The target is Protease synthase and sporulation negative regulatory protein PAI 1 from Syntrophus.

Target sequence: MTSVFVRPWQLVDLPAIRTLIWRSWLATYSGFIPRQDLRVYLDEHYTLKALQALFADEHVSGFVVEQEGILCGYARTRIHLEMERFHLASLYLLPECEGRGLGGLLLQEILNEAGRRGFDSLWLGVMVQNARALAWYRKQGCDFFVSMPFTMGGTTVEHLIGCLKIDKR

Starting minibinder sequence: MDFDARYSSGGNAKSEYSGLSLEELKEILKKLRKLKEKYKELLKKSGGGDKELMAILLRIDFAIEAVKELIKEKEEEEEEEERR

Structure prediction before any mutation:
Amino acid sequence: MTSVFVRPWQLVDLPAIRTLIWRSWLATYSGFIPRQDLRVYLDEHYTLKALQALFADEHVSGFVVEQEGILCGYARTRIHLEMERFHLASLYLLPECEGRGLGGLLLQEILNEAGRRGFDSLWLGVMVQNARALAWYRKQGCDFFVSMPFTMGGTTVEHLIGCLKIDKR
Amino acid sequence: MDFDARYSSGGNAKSEYSGLSLEELKEILKKLRKLKEKYKELLKKSGGGDKELMAILLRIDFAIEAVKELIKEKEEEEEEEERR
Repeated sequence: MTSVFVRPWQLVDLPAIRTLIWRSWLATYSGFIPRQDLRVYLDEHYTLKALQALFADEHVSGFVVEQEGILCGYARTRIHLEMERFHLASLYLLPECEGRGLGGLLLQEILNEAGRRGFDSLWLGVMVQNARALAWYRKQGCDFFVSMPFTMGGTTVEHLIGCLKIDKR
Repeated sequence: MDFDARYSSGGNAKSEYSGLSLEELKEILKKLRKLKEKYKELLKKSGGGDKELMAILLRIDFAIEAVKELIKEKEEEEEEEERR
């Protein structure tokens, strides 16, 4: 039996999370965003200090998924008070950990967190070039209905924004 | 699975408002908040599922966040100048 565990992130996870983000971006985004722009963005917005600030932010929650003692995936959420919205800010897996249902386990934990916080929808955006992720979120029931620009370093991409409804019991 | 759930107005929304004074930005913020309340009521009357109204409201929310960021930046500049 394979050991799989989803848990809240811990301060000690942050270096591994930074590495996981970088590896995931290279595998997915480097085909349409220059590597230099990805690197600049990582070094400006995902330093260990920046991740520590997110960890300490009361409106931010983070989760990791472990398999066989390996940190395979990470997700992060943010409550935007004035918007009155619960946002999925990040969900990433290591490339070698894909295809095992781990993204679904993280997403389910995020949906549970949204429900615990009293929200009826989870909001998220996906870059239009990321066809695999768009297909995956649509399969989960996400409706995408607005396009907004997003800039990494010197590259601007469009991402589709949509929401998943929270299953009420 | 590589899902970048970036929920940010980005630079494009801020660039629309970047040439405005602090006073102008504060006035626009007040107007955006009033407009937000109008569309929140319209969405509620439609039953909450009208995608066009949902998209309009989301764009207003991004504009509000962009204007708030610009106000914060200009207020920080004024505070630094007063400390000199």

All structures and changes in binding described here are computational predictions, unconfirmed by measurement.

## Round 1: M1R + D61A

With M1R + D61A, the binder comes out far behind its starting sequence in the prediction. At the N-terminus, R1 rests against target W136 just as methionine does. In helix 3, A61 still touches target M83 but cannot replace the aspartate's salt bridge to target R85, and binder L58 also loses contact with R85. The missing charge pair is the likelier cause, although the mutations are not tested separately.

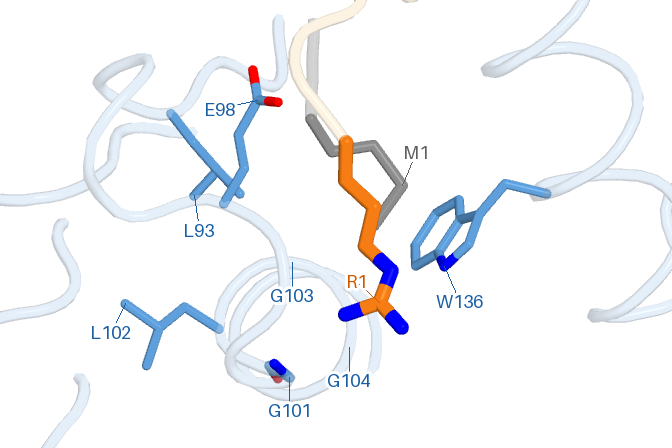
M1R near target W136, with the old side chain in gray, the new one in orange and target residues in blue. Only one of the repeated predictions is pictured each time, with dashes for its possible hydrogen bonds; some don't hold up in repeat predictions, and the text doesn't count them.

## Round 2: R33Y + D61G

R33Y + D61G falls far behind the parent sequence in the prediction. In helix 2, tyrosine trades the salt bridge between binder R33 and target E82 for a hydrogen bond and packing. G61 loses the bridge to target R85 and only grazes M83, and the binder shifts on the target. Both lost charge pairs may matter, as may glycine's tendency to destabilize helices.

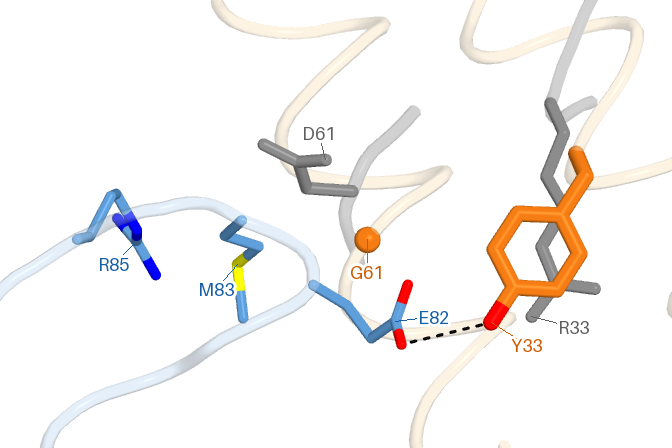
R33Y + D61G with target E82, M83 and R85.

## Round 3: N12Y + A55M

The prediction places N12Y + A55M behind the parent sequence. Y12 in helix 1 lies against target P149, as asparagine does. In helix 3, A55 contacts target F145 and V146, whereas M55 keeps only V146. A small side chain may fit better against this strand, but either mutation could be responsible.

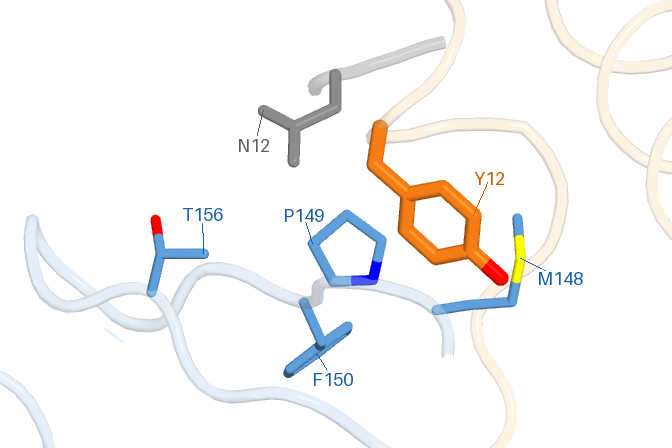
N12Y beside target M148, P149 and F150.

## Round 4: F62M + E65P

F62M + E65P also comes out behind in the prediction. Binder F62 spans a hydrophobic patch of target M83, M148 and I161, of which methionine reaches only M148. P65 gives up the glutamate's contact with target M83. Proline also lacks the backbone NH that a helix needs, so thinner packing and a disturbed helix 3 are both plausible causes.

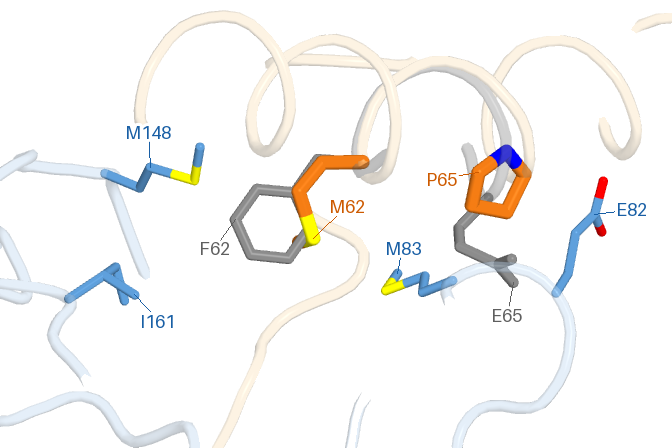
F62M + E65P with target E82, M83, M148 and I161.

## Round 5: F62Y + I64V

F62Y + I64V runs about level with the parent sequence in the prediction. Tyrosine keeps an aromatic ring against target M83 and M148, though it loses I161. Binder position 64 only brushes target E82 with either side chain. These conservative substitutions appear tolerated, and the parent sequence is retained.

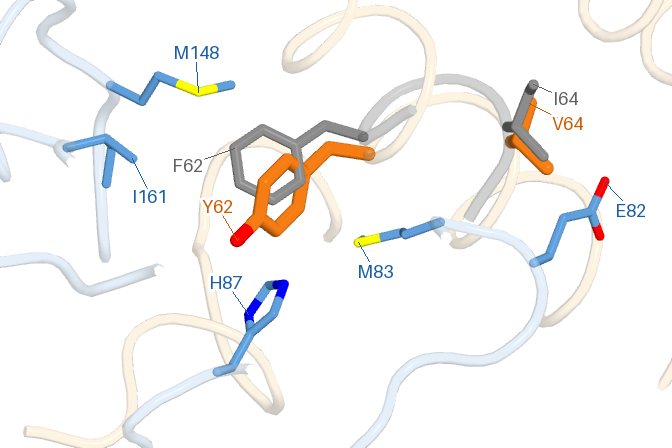
F62Y + I64V near target E82, M83, M148 and I161.

## Round 6: R33Q + E65I

In the prediction, R33Q + E65I ends up behind. I65 keeps the contact with target M83 and removes a negative charge near target E82, which should help. Q33, however, loses the salt bridge to E82 and finds no lasting replacement. That loss may outweigh the relief of repulsion, unless the glutamate at binder position 65 is more useful than it looks. New backbone hydrogen bonds from the binder's N-terminus do not make up the difference.

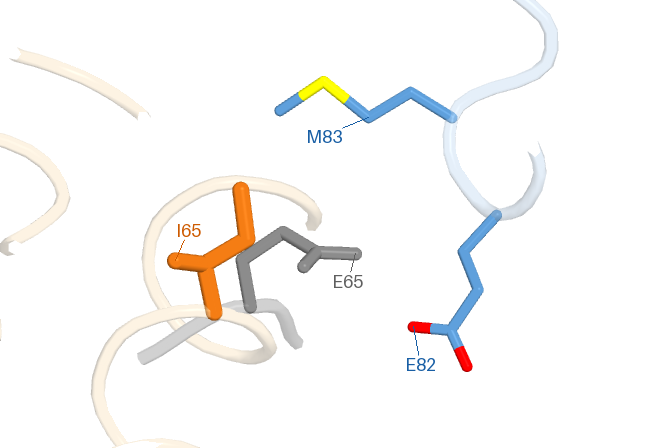
E65I beside target E82 and M83.

## Round 7: M1S + L57I

M1S + L57I leaves the prediction essentially unchanged, and neither mutation is kept. Serine gives up the methionine's packing against target W136, while binder position 57 stays at the fringe of target R85. The W136 contact thus seems dispensable, which adds to the suspicion on D61A in round 1.

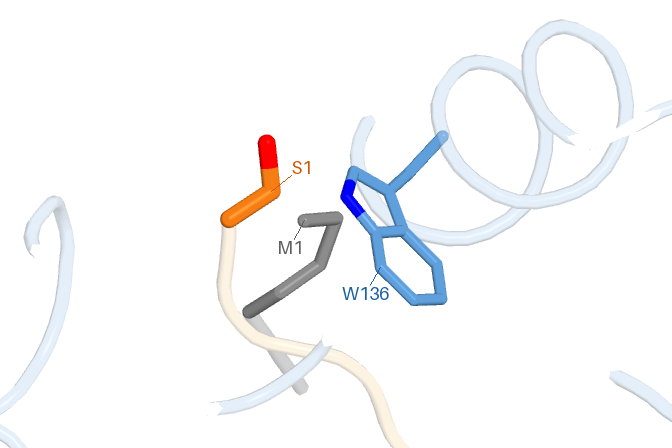
M1S near target W136, with the old binder superimposed on the new pose.

## Round 8: F3Y + R6K

The prediction shows little difference between F3Y + R6K and the parent sequence. Binder F3 only skims target S90, and Y3 has no consistent partner. In helix 1, K6 reaches target F150, where arginine has no stable contact, but this brings no evident advantage.

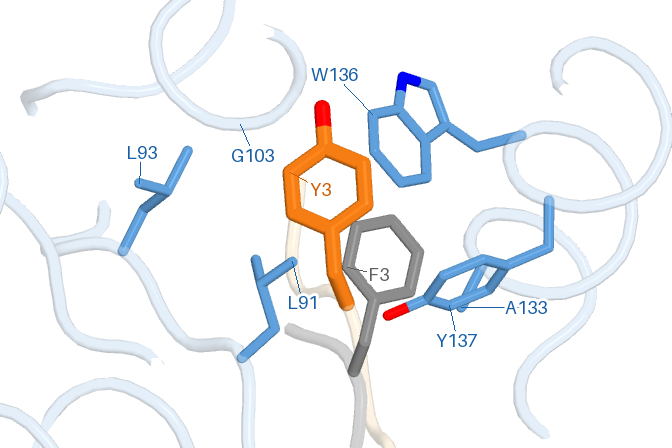
F3Y with target L91, L93, W136 and Y137.

## Round 9: D2E + Y7G

D2E + Y7G comes out roughly even in the prediction. Binder D2 has only glancing contacts with target Y29, Y92 and N130, and E2 lies against target E98 instead. Y7 scarcely meets target H80, while G7 forms backbone hydrogen bonds with target L88 and A89. Changing partners with so little effect suggests a loosely anchored N-terminus.

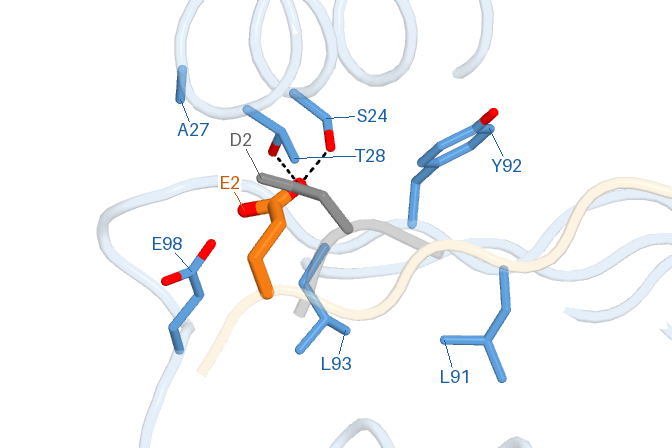
D2E among target L91, Y92, L93 and E98.

## Round 10: D2L + D4E

D2L + D4E neither gains nor loses appreciable ground in the prediction. L2 only brushes target L88. Binder D4 makes faint contact with target A89 and F150, whereas the longer E4 forms a salt bridge with target R76. An extra charge pair on a flexible loop may be worth little, and the starting sequence remains the parent.

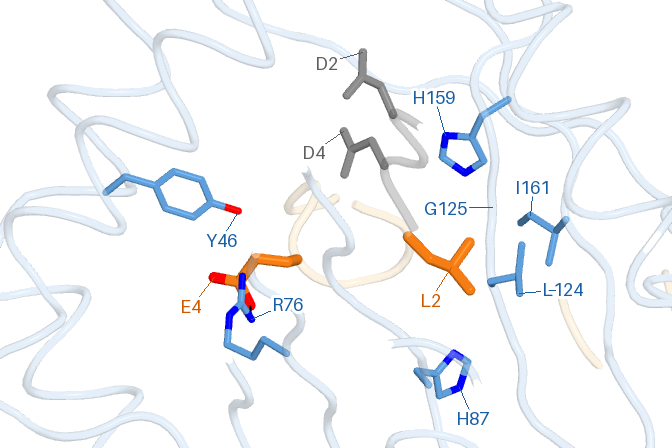
D2L + D4E near target Y46, R76 and H87, with the old binder superimposed on the new pose.

## Round 11: R6F + G10I

R6F + G10I comes out ahead in the prediction and becomes the parent sequence. Neither original residue holds a lasting contact with the target. F6 now nestles among target H80, M83, R85, H87 and W123, and I10, about a helical turn away, also covers M83. The binder shifts, with its D2 hydrogen bonding to target Y92 and its F3 meeting target W25 and Y29.

The gain probably comes from burying nonpolar surface, since a phenyl ring suits histidine and tryptophan rings and the flat face of arginine. Replacing glycine may also steady helix 1. The share of each mutation is unknown.

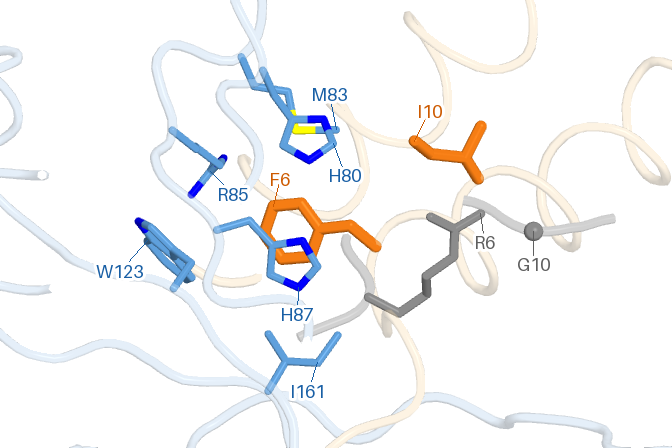
R6F + G10I against target H80, M83, R85, H87 and W123, with the old binder superimposed on the new pose.

## Round 12: D2Y + D61N

D2Y + D61N drops far behind the new parent sequence in the prediction. Y2 lies against target Y29, L91 and Y92, and its backbone hydrogen bond moves from Y92 to Y29. N61 still touches target M83 but loses the salt bridge to R85, and binder F6 and L58 both lose contact with that arginine. Asparagine is nearly the size of aspartate, so the charge seems to be what counts, perhaps by holding R85 where its neighbors can pack against it.

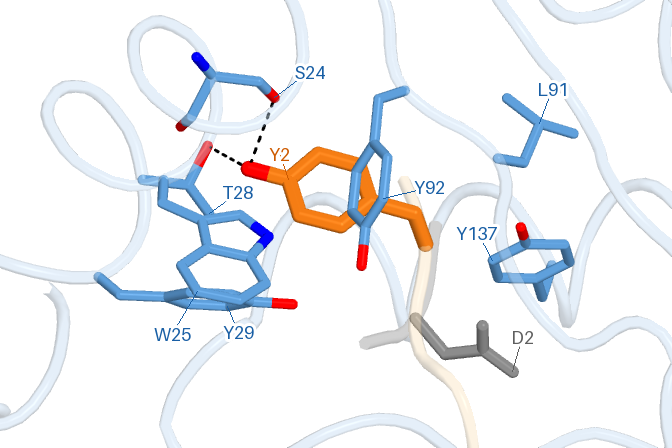
D2Y near target Y29, L91 and Y92, with the old binder superimposed on the new pose.

## Round 13: A5K + L58N

The prediction puts A5K + L58N far behind. Binder A5 contacts target H159 and I161, while K5 gives up I161 and extends to M127 and F150. Binder L58 rests on target R85, W123, V146 and I161, but N58 keeps only V146 and a hydrogen bond to R85. Binder F6 also loses target R85, H87 and W123. Both mutations place polar groups in largely nonpolar surroundings, which probably disrupts the packing that the two helices share.

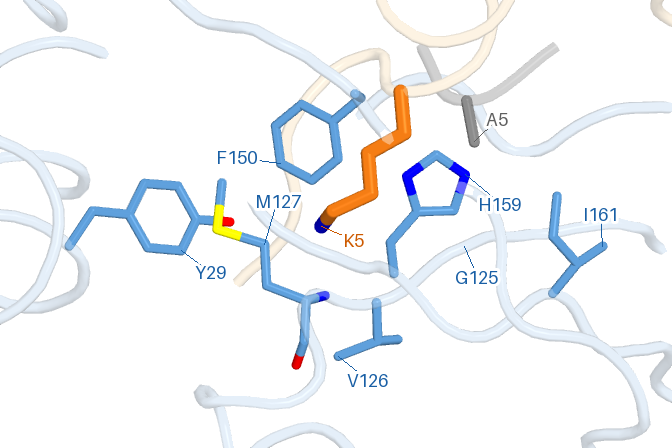
A5K with target M127, F150, H159 and I161.

## Round 14: D2Y + R59Y

D2Y + R59Y finishes about level in the prediction and is not carried forward. This time Y2 settles against target Y46 and R76. Y59 loses the arginine's hydrogen bond to the backbone of target S147, with no apparent net cost. Since D2Y is tolerated here, D61N is the likely source of the large drop in round 12.

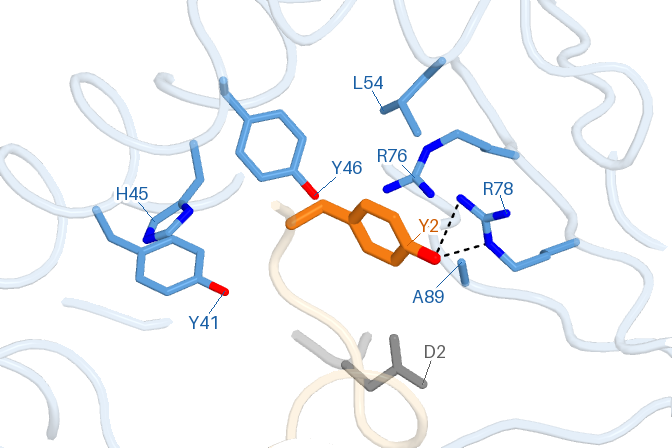
D2Y near target Y46 and R76, with the old binder superimposed on the new pose.

## Round 15: A5I + S8Q

A5I + S8Q moves ahead in the prediction, and both mutations join the parent sequence. I5 keeps the alanine's contacts with target H159 and I161 and adds M148 and F150. Binder S8 only touches target F150, whereas Q8 also packs against T151 and hydrogen bonds to its backbone and to target Y41. Binder D2 exchanges its hydrogen bond to target Y92 for salt bridges with R76 and R78.

Isoleucine plausibly fills a nonpolar hollow that alanine underfills and lysine suits poorly, while glutamine has the length to reach polar groups at the rim. Neither is tested alone.

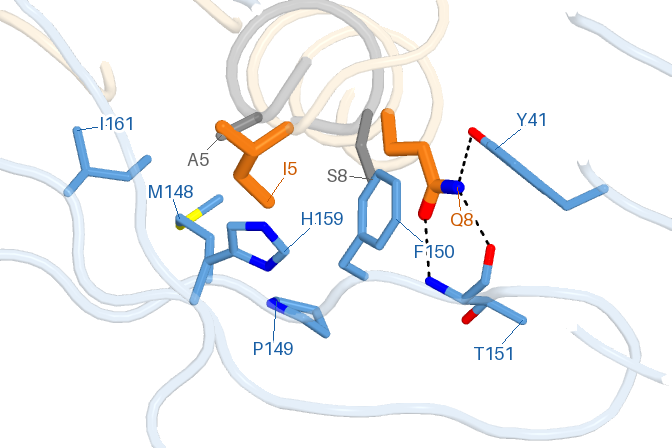
A5I + S8Q with target Y41, M148, F150, T151, H159 and I161.

## Round 16: Y7G + L35E

Y7G + L35E stays about even with the parent sequence in the prediction and is not kept. Neither binder position engages the target consistently before or after mutation, which fits the result. Binder F3, R59 and F62 lose contacts with target Y41, S147 and I161, respectively, without an evident penalty.

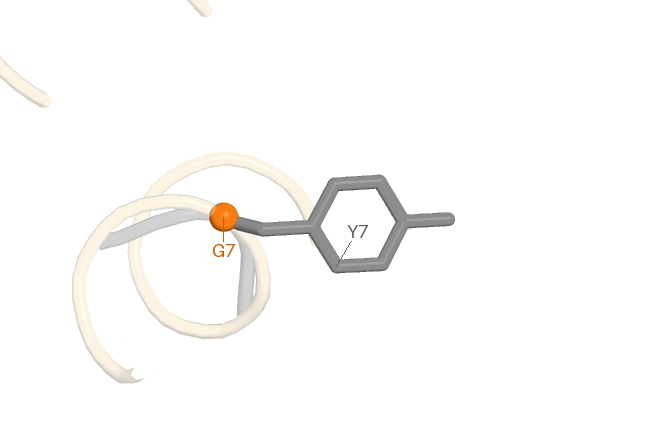
Y7G, with no target residue close enough to be drawn.

## What the predictions favor

The best design comes from round 15 and carries A5I + R6F + S8Q + G10I, all in helix 1. It comes out far ahead of the starting sequence in the prediction, with a confidently modeled interface.

Final sequence: MDFDIFYQSIGNAKSEYSGLSLEELKEILKKLRKLKEKYKELLKKSGGGDKELMAILLRIDFAIEAVKELIKEKEEEEEEEERR

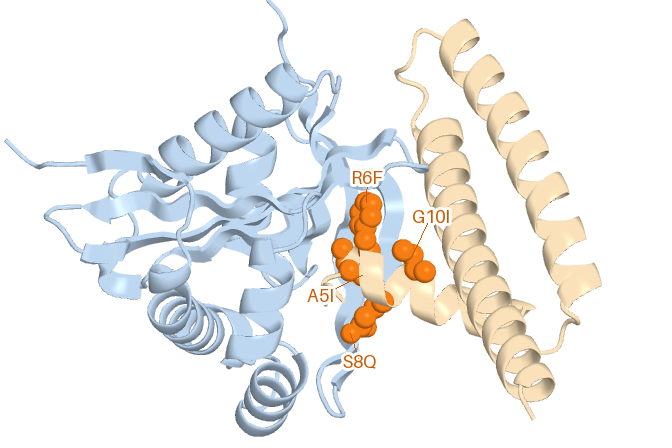
The final complex, with the target in pale blue, the binder in pale orange and side chains that differ from the start as orange spheres.

The predictions favor a binder whose helices 1 and 3 together cover the target's nonpolar surface. In helix 1, this means a branched hydrophobic residue at position 5 against target M148, F150, H159 and I161, an aromatic ring at 6 among target H80, M83, R85 and H87, and a hydrophobic residue at 10 on target M83. Glutamine at 8 supplies hydrogen bonds to target Y41 and T151. In helix 3, the favored residues are leucine at 58 against target R85 and I161, phenylalanine or tyrosine at 62 over target M83 and M148, and possibly a small side chain at 55.

Among the charges, binder D61 paired with target R85 has the strongest support, since every variant that replaces it falls far behind in the prediction. Binder R33 facing target E82 also appears worth keeping, and binder K40 and K68 make untested salt bridges with target E84 and E82, respectively. Binder positions 1 to 4, 7, 35, 57, 59 and 64 each tolerate at least one substitution.

Although all mutations are tested in pairs, the predictions argue against neutralizing binder D61 or R33, putting polar residues at 5 or 58, removing the ring at 62, and placing proline or glycine in the contact face of helix 3.